Researcher: This site on TreQ mixes acidic side chains with leucines and phenylalanines. How does a binder cover the oily groups while satisfying charges that would rather stay in water?

The target is: MIMYEKFISTKEMLHRLIDDTDKEIIRYYTGKKVQISSELLEELELESEDDIVWTIYAVTVFDDCLFFDVEHGDDDLQDLEIDDLIFL

The starting nanobody is: QVQLVESGGGLVQAGGSLRLSCAASGFTGYIRMVWWYRQAPGKEREWVAAIYVRSGKTWYADSVKGRFTISRDNAKNTVYLQMNSLKPEDTAVYYCNVRVNRKSGGSEAYWGQGTQVTVSA

Predicted starting complex, target first:
């Protein structure tokens, strides 16, 4: 008598792996200390703030892209790309 | 002062099309993302689509992939949601949400008032 294991569909398994990976990415970056790139500081007219250390407080994972929300004191910047950040 | 004006909603038969607009004016910062959400009566608001302004990259909820297309017209400072092959379950108030990083620092989120889309069988 042959016993068959119940198989989870390939699509369902991939969704579970993606969700777990997203959680690990979010955990890895949240709380990291960063500075803002000179290019973004110039766009935002924040050049005098080039030595401020920001803390990542949220990460959004969209497929193959990451967006970061950062804070310093009562100030924040949202939806930054990884290239906008200088990790410390 | 930032103002968001949504338009293009209405009544349409199933299988039909509509194009929603979200026109932004008065912003003094840098818009990073534009989001479309929808809310049907008695249900929680759900995300529909997003566009990242710098790259033009787009994302869609599974329920609308292949039917809806988000796009931007840089000259008009307007984001569009083209909705094709509409179904009765697409009936909702559609909202745009804009997130802005202000010059001199800080961030803000703006919501439009919403535009009603009704899809009849």
């Amino acid at each position: 008598m042959i016993m068959y294991e119940k198989f989870i569909s390939t699509k369902e398994m991939l969704h579970r792996l993606i969700d777990d990976t997203d959680k690990e990415i979010i955990r890895y970056y949240t709380g990291k200390k960063v500075q803002i790139s000179s290019e973004l500081l110039e766009e935002l007219e924040l050049e005098s703030e080039d030595d401020i250390v920001w803390t990542i407080y949220a990460v959004t994972v969209f497929d193959d892209c990451l967006f970061f929300d950062v804070e310093h004191g009562d100030d924040d910047l949202q939806d930054l790309e990884i290239d906008d950040l200088i990790f410390l | 002062q930032v103002q968001l004006v949504e338009s293009g909603g209405g009544l349409v038969q199933a299988g039909g099309s509509l194009r929603l607009s979200c026109a932004a004016s008065g912003f003094t910062g840098y818009i990073r993302m534009v989001w479309w959400y929808r809310q049907a009566p008695g249900k929680e608001r759900e995300w529909v689509a997003a566009i990242y302004v710098r790259s033009g990259k787009t994302w869609y909820a599974d329920s609308v992939k292949g039917r809806f297309t988000i796009s931007r017209d840089n000259a008009k400072n307007t984001v569009y949601l083209q909705m094709n092959s509409l179904k009765p379950e697409d009936t909702a108030v559609y909202y745009c949400n804009v997130r802005v990083n202000r010059k001199s620092g800080g961030s803000e989120a703006y919501w439009g008032q919403g535009t009603q889309v009704t899809v009849s069988a």

Modeller: Every structure and binding effect here is a prediction, not an experimental finding. Numbering runs sequentially along each chain, without an antibody scheme, and all changes are to the binder.

Researcher: Binder Met33, in CDR1, rests against target Phe62 and Phe67. Does p.Met33Phe improve binding, or is it a liability?

Modeller: It improves predicted binding and becomes the current lead. Phe33 keeps both partners and reaches target Asp79, probably filling this aromatic patch better.

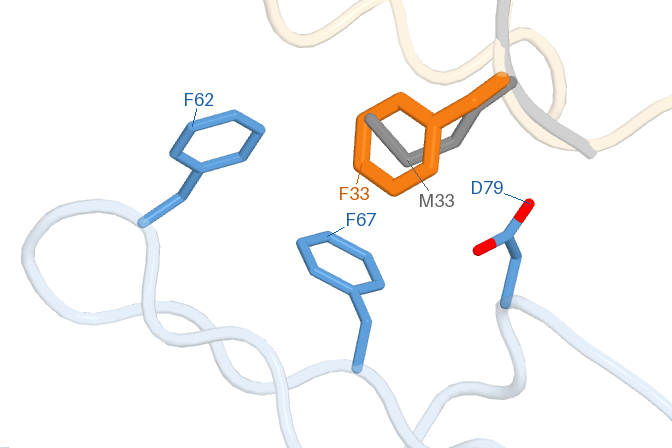
p.Met33Phe, with the old side chain gray, the new one orange, and target Phe62, Phe67 and Asp79 blue. Each close-up shows one of several predicted models, with close polar atoms joined by dashes; a bond that most other predictions lack is treated as absent in the text.

Researcher: In CDR3, Asn101 touches target Leu77 and hydrogen-bonds to Gln78's backbone. Might p.Asn101Asp bind more poorly?

Modeller: Yes, much poorer binding is expected, so Asn101 stays. No reliable pose emerges, but aspartate cannot donate a hydrogen bond and may be repelled by this acidic surface.

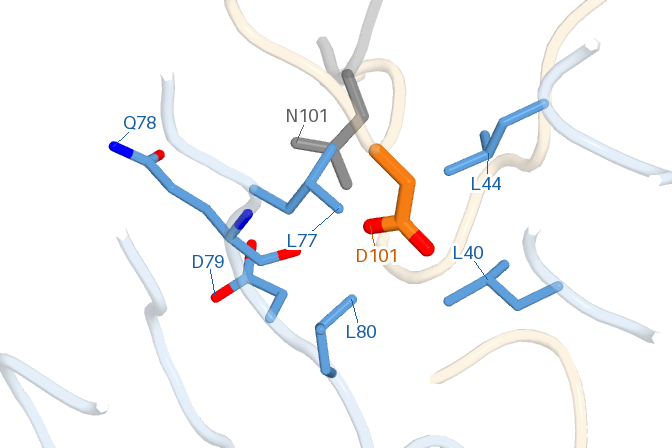
p.Asn101Asp with target Leu44, Leu77 and Gln78.

Researcher: CDR3's Ser107 contacts target Gln78 and bonds through its backbone to target Asp76. True or false: p.Ser107Lys would cost some binding.

Modeller: True, predicted binding falls, and serine stays. Lysine reaches target Tyr57, but despite gains elsewhere, neighbouring loop contacts with target Glu45 and Asp76 disappear. The long side chain may displace the loop.

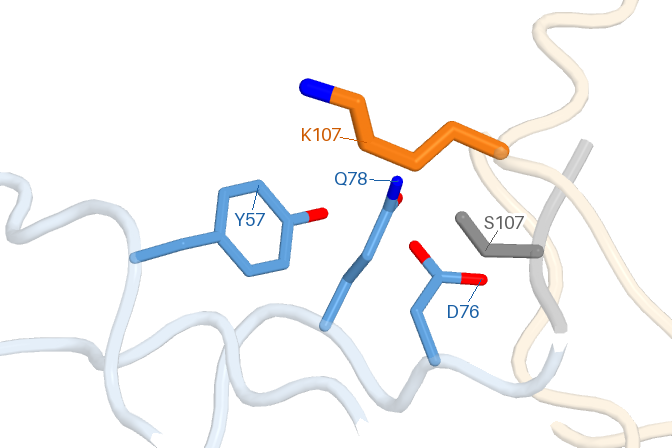
p.Ser107Lys, old binder overlaid on the new pose, with target Tyr57, Asp76 and Gln78.

Researcher: Binder Gly106 pairs backbone to backbone with target Asp76. Keep or toss p.Gly106Asp?

Modeller: Toss; modelled binding worsens. Asp106 only grazes that partner, perhaps through charge repulsion or lost flexibility.

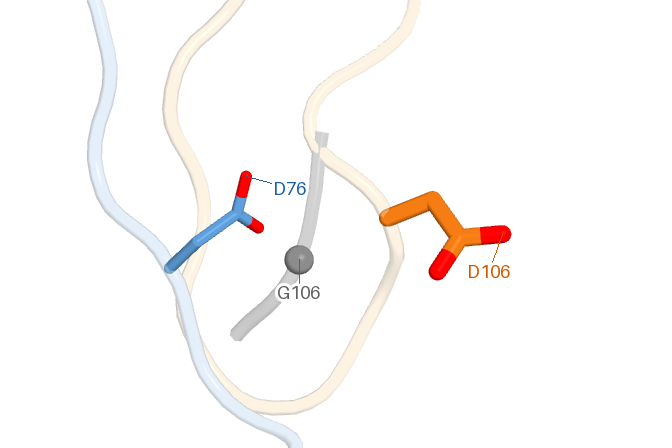
p.Gly106Asp, old binder overlaid on the new pose, with target Asp76.

Researcher: CDR1's Tyr30 lies against target Glu43 and Leu44, hydrogen-bonding to the former's backbone. Does p.Tyr30Leu help or hurt?

Modeller: It greatly improves predicted binding and joins the current lead. Leucine touches both residues without the hydrogen bond, suggesting that a compact hydrophobic group suits this helix better.

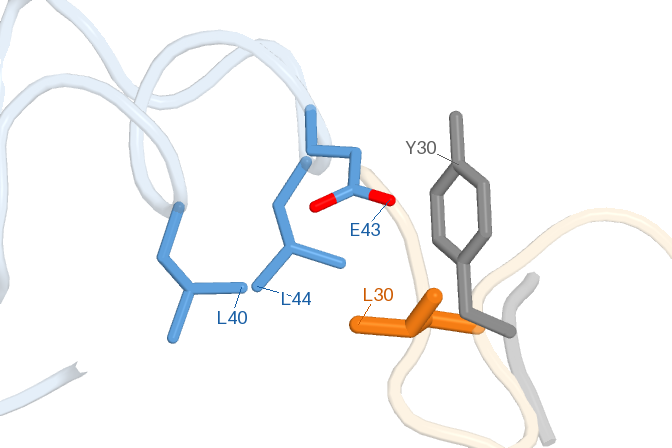
p.Tyr30Leu with target Leu40, Glu43 and Leu44.

Researcher: In this background, binder Ser107 hydrogen-bonds to target Asp76 and touches Gln78. Might p.Ser107Lys weaken binding here?

Modeller: Yes, a large loss is expected, so it is dropped. Lysine meets target Tyr57 and Asp76, while binder Lys103 loses target Leu44 and Glu45, again suggesting a disturbed loop.

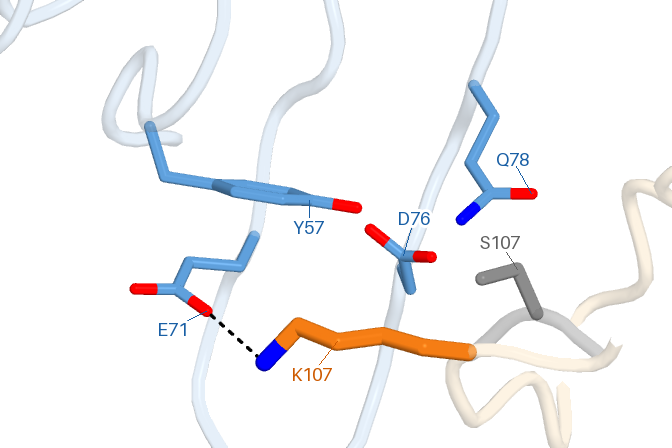
p.Ser107Lys, old binder overlaid on the new pose, with target Tyr57, Glu71 and Asp76.

Researcher: Binder Asn101 now touches target Leu77 and Gln78, still bonding to the latter's backbone. True or false: p.Asn101Asp would cost the current lead binding.

Modeller: True, the predicted loss is large, again without a trustworthy pose. Asparagine stays; its neutral amide seems important in both backgrounds.

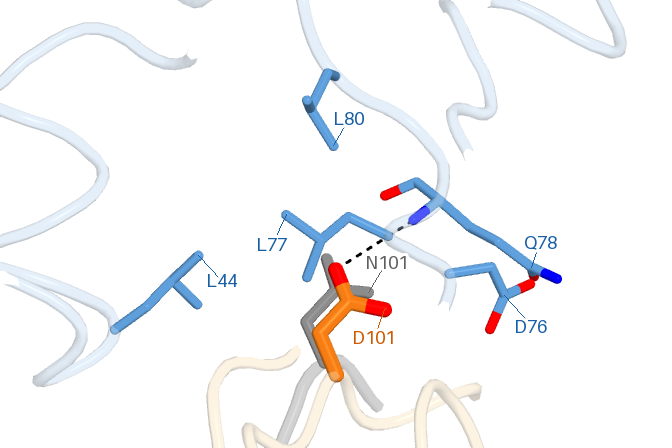
p.Asn101Asp with target Asp76, Leu77 and Gln78.

Researcher: Binder Phe33 contacts target Phe62, Phe67 and Asp79, and CDR2's Arg54 forms salt bridges with target Glu39, Glu81 and Asp84. Binder Ser104 grazes target Leu44 and Leu46; binder Gly105 grazes target Leu46 and Asp75. Keep or toss p.Phe33Tyr, p.Arg54Leu, p.Ser104Arg and p.Gly105Asp together?

Modeller: Toss; computed binding worsens sharply, with no dependable pose. Removing salt bridges and adding an acid could contribute, but no change is isolated.

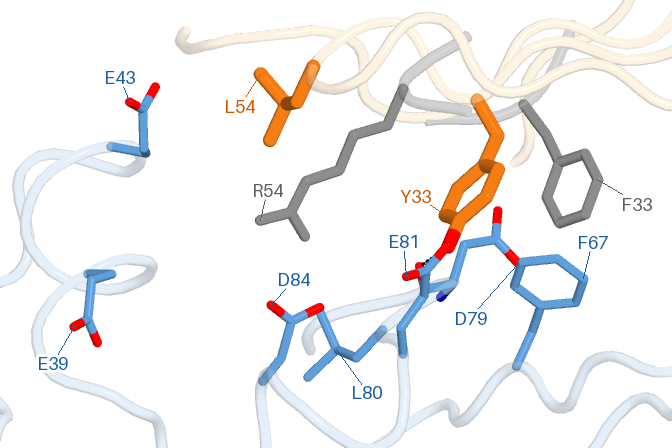
p.Phe33Tyr and p.Arg54Leu with target Phe67, Glu81 and Asp84.

Researcher: Binder Arg54 and Ser104 retain those contacts. In CDR3, Val100 has no stable partner and Arg102 brushes target Leu44. Does combining p.Arg54Lys, p.Val100Ile, p.Arg102Phe and p.Ser104Gly improve binding, or is it a liability?

Modeller: It improves predicted binding, and all four enter the current lead. Lys54 pairs with target Glu81 and Asp84, while Ile100 and Phe102 make little contact. Gly104 gains a backbone bond with target Leu44, though binder Gly106 loses its bond with target Asp76. Glycine may help the loop settle, but credit belongs to the set.

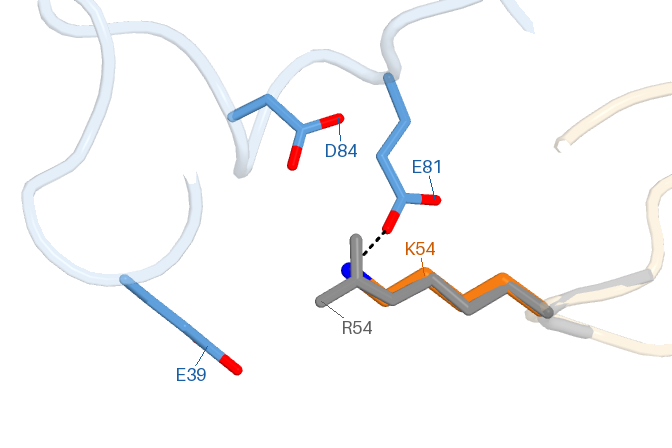
p.Arg54Lys with target Glu39, Glu81 and Asp84.

Researcher: CDR2's Tyr52 sits against target Phe67 and Glu81 and hydrogen-bonds to Asp79's backbone. Might p.Tyr52Met bind more poorly?

Modeller: Yes, far poorer binding is expected, so tyrosine stays. Methionine keeps the packing partners but lacks the hydrogen bond, and binder Lys54 loses target Glu81. Tyrosine's ring and hydroxyl probably organize this region.

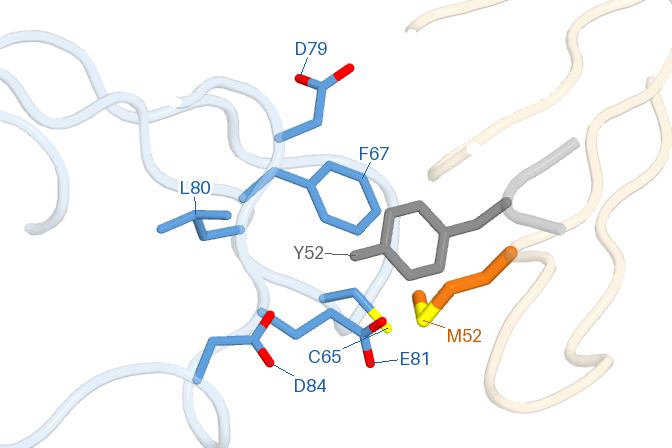
p.Tyr52Met with target Phe67, Asp79 and Glu81.

Researcher: Binder Leu30 covers target Glu43 and Leu44, binder Tyr52 and Lys54 share target Glu81, and binder Gly105 skims target Leu46 and Asp75. True or false: combining p.Leu30Arg, p.Tyr52Asn, p.Lys54Tyr and p.Gly105Ala would cost binding.

Modeller: True, predicted binding drops steeply, and the set is discarded. Arg30 pairs with target Glu45 and Asn52 bonds to target Glu81, but the pose shifts and binder Phe33 leaves target Phe62. The new polar contacts apparently cannot replace what is lost.

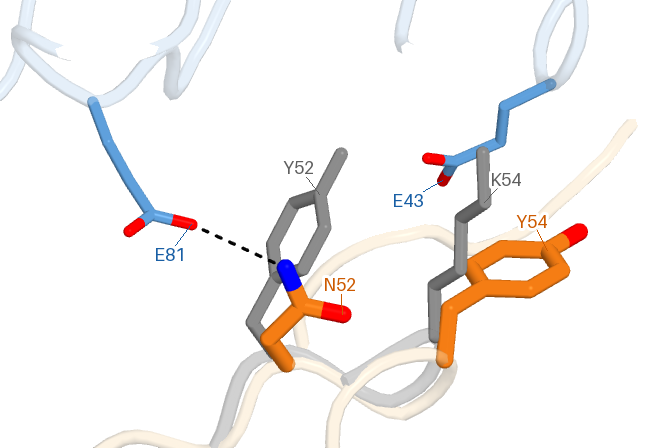
p.Tyr52Asn and p.Lys54Tyr, old binder overlaid on the new pose, with target Glu43 and Glu81.

Researcher: CDR1's Trp35 leans on target Phe62. Keep or toss p.Trp35Arg?

Modeller: Either; modelled binding is about the same, and the current lead retains tryptophan. Arginine forms a salt bridge with target Asp79, plausibly offsetting the lost packing.

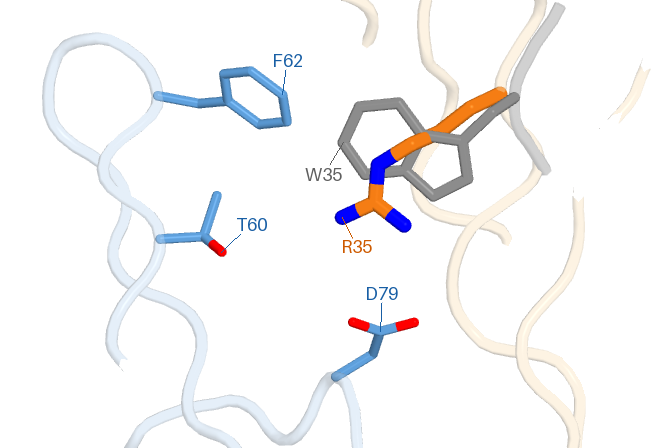
p.Trp35Arg with target Thr60, Phe62 and Asp79.

Researcher: Binder Ser107 touches target Asp76 and Gln78, hydrogen-bonding to the former. Is p.Ser107Ala an improvement or a liability?

Modeller: Neither; it is predicted to be neutral, and serine stays. Alanine touches both without that bond, so small size may matter more than the hydroxyl.

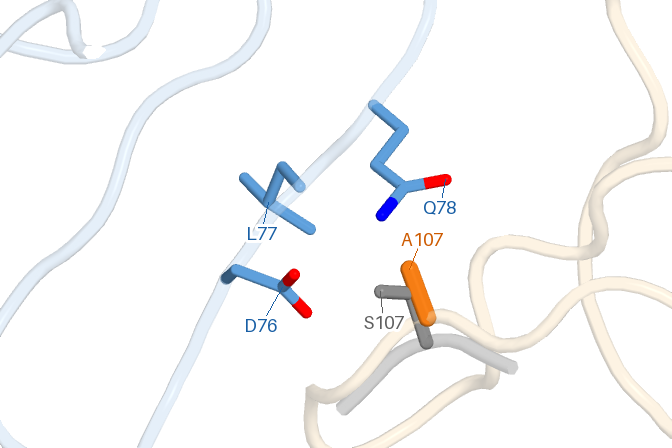
p.Ser107Ala with target Asp76, Leu77 and Gln78.

Researcher: Binder Phe102 scarcely reaches target Leu44. Might p.Phe102Tyr weaken binding?

Modeller: No, similar binding is expected, and phenylalanine stays. Tyrosine's contact is equally faint, likely leaving its hydroxyl little to do.

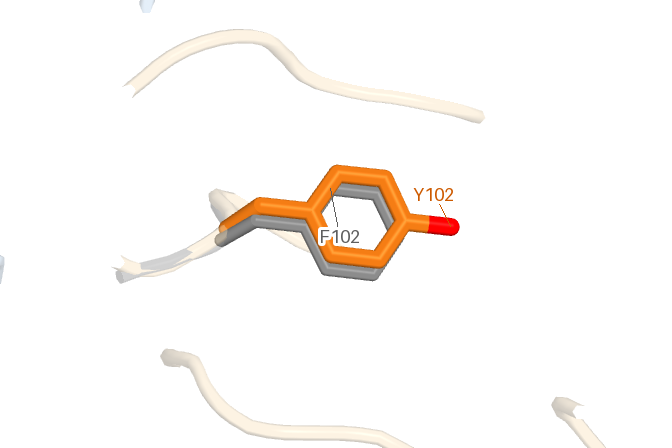
p.Phe102Tyr, with no target residue close enough to draw.

Researcher: CDR1's Arg32 touches target Asp79 and pairs with Asp84, while CDR3's Arg99 bonds to target Gln78 and Asp79. Binder Phe33 and Tyr52 share target Phe67. True or false: p.Arg32Trp, p.Phe33Trp, p.Tyr52Trp and p.Arg99Asn together would cost binding.

Modeller: True, a large loss is predicted, and none is kept. Trp32 meets target Leu40, Trp33 and Trp52 still cover target Phe67, and Asn99 bonds to target Asp79. Salt bridges from binder positions 32, 54 and 99 vanish, a plausible cause that cannot be separated from the added bulk.

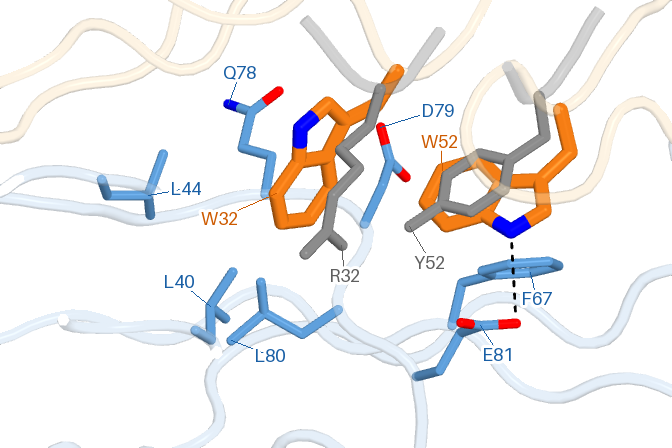
p.Arg32Trp and p.Tyr52Trp with target Leu40, Phe67 and Glu81.

Researcher: Take binder Arg32 alone, with its contacts to target Asp79 and Asp84. Keep or toss p.Arg32Tyr?

Modeller: Toss; computed binding is far worse. Tyrosine still touches target Asp79 but loses the Asp84 salt bridge, suggesting that the charge matters.

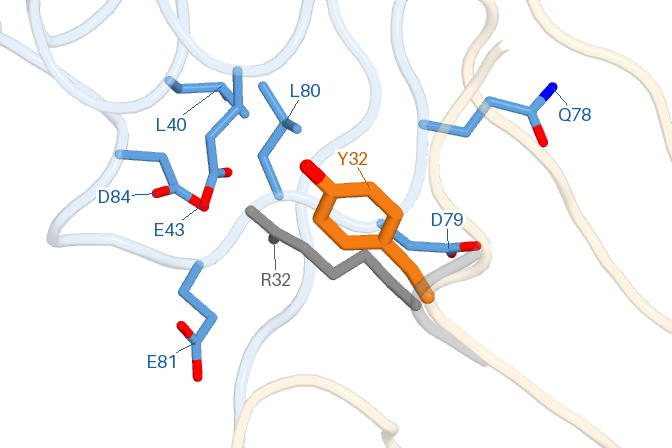
p.Arg32Tyr with target Asp79, Glu81 and Asp84.

Researcher: CDR1's Gly29 only brushes target Leu44. Does p.Gly29Thr improve binding, or is it a liability?

Modeller: It is a major predicted liability, so glycine stays. Threonine finds no lasting partner, and binder Leu30 loses target Leu44. Glycine may permit the loop shape that positions its neighbour.

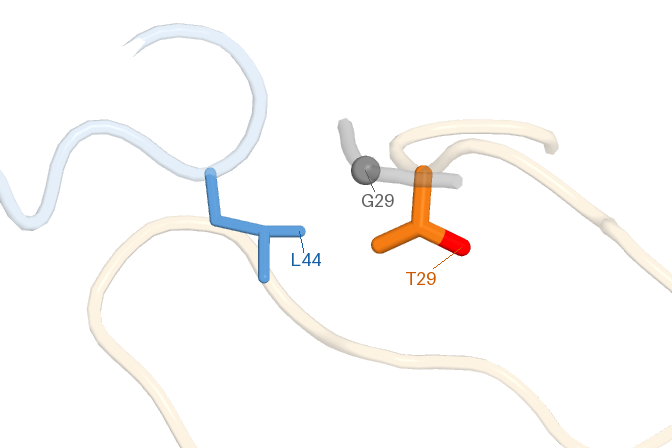
p.Gly29Thr with target Leu44.

Researcher: Binder Asn101 contacts target Leu44, Leu77 and Gln78's backbone. Binder Gly105, Gly106 and Ser107 run along target Asp75, Asp76 and Gln78. Might combining p.Asn101Tyr, p.Gly105Pro, p.Gly106Ala and p.Ser107Val weaken binding?

Modeller: Yes, much weaker binding is expected, and the current lead stands. Tyr101 meets target Leu46, Asp75 and Leu77, but these positions lose their hydrogen bonds and the pose moves, detaching binder Leu30. Together, the changes may make the loop too bulky and stiff.

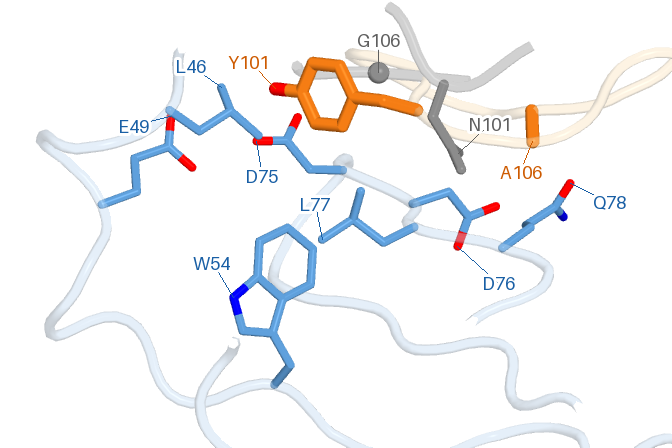
p.Asn101Tyr and p.Gly106Ala with target Leu46, Asp75, Leu77 and Gln78.

Researcher: Binder Leu30 and Gly104 engage target Leu44, binder Lys54 pairs with target Glu81 and Asp84, and binder Gly105 has only glancing contacts. True or false: combining p.Leu30Ile, p.Lys54Tyr, p.Gly104Leu and p.Gly105Tyr would cost binding.

Modeller: True, modelled binding falls sharply, and the set is dropped. Ile30 retains the helix contacts and Tyr54 bonds to target Glu43. Losing position 54's salt bridges and position 104's backbone bond may both contribute.

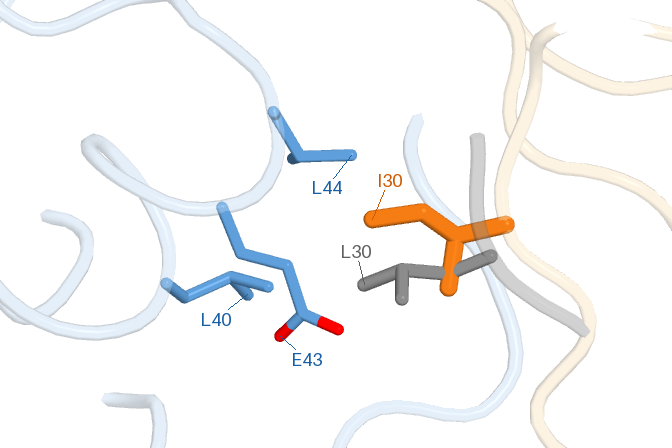
p.Leu30Ile with target Leu40, Glu43 and Leu44.

Researcher: Which design comes out best overall?

Modeller: The one carrying p.Tyr30Leu, p.Met33Phe, p.Arg54Lys, p.Val100Ile, p.Arg102Phe and p.Ser104Gly. It is predicted to bind far better than the start, with a confidently modelled interface.

Its sequence is: QVQLVESGGGLVQAGGSLRLSCAASGFTGLIRFVWWYRQAPGKEREWVAAIYVKSGKTWYADSVKGRFTISRDNAKNTVYLQMNSLKPEDTAVYYCNVRINFKGGGSEAYWGQGTQVTVSA

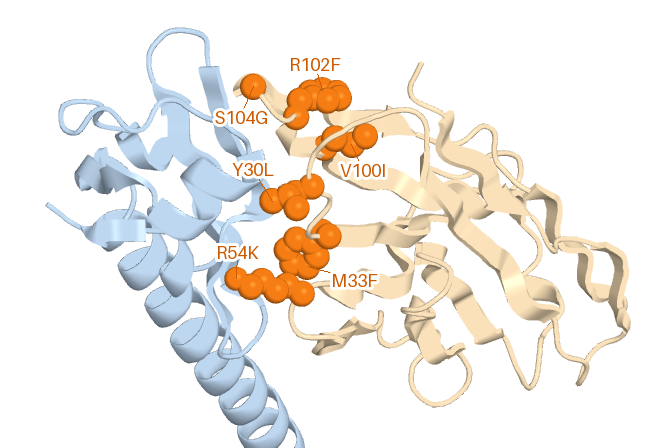
The final complex, with the target pale blue, the binder pale orange and side chains that differ from the start as orange spheres.

Researcher: What does this target want from a binder?

Modeller: The predictions favor fitted hydrophobic contacts: binder Leu30 on the target's Leu44 helix, and binder Phe33 and Tyr52 on its Phe62 and Phe67 patch, alongside the untested binder Trp59. Around these, they favor positive side chains facing the target's acids, most clearly binder Arg32, with positions 54 and 99 supported only by combined changes.

In CDR3, they favor a neutral amide at 101 and small residues from 104 to 107, which probably let the loop lie close enough for backbone hydrogen bonds. Binder positions 35 and 102 tolerate the alternatives tried. The predictions argue against aspartate at 101 or 106, threonine in place of Gly29, and lysine at 107: even on an acidic target, a positive charge seems useful only where its side chain fits.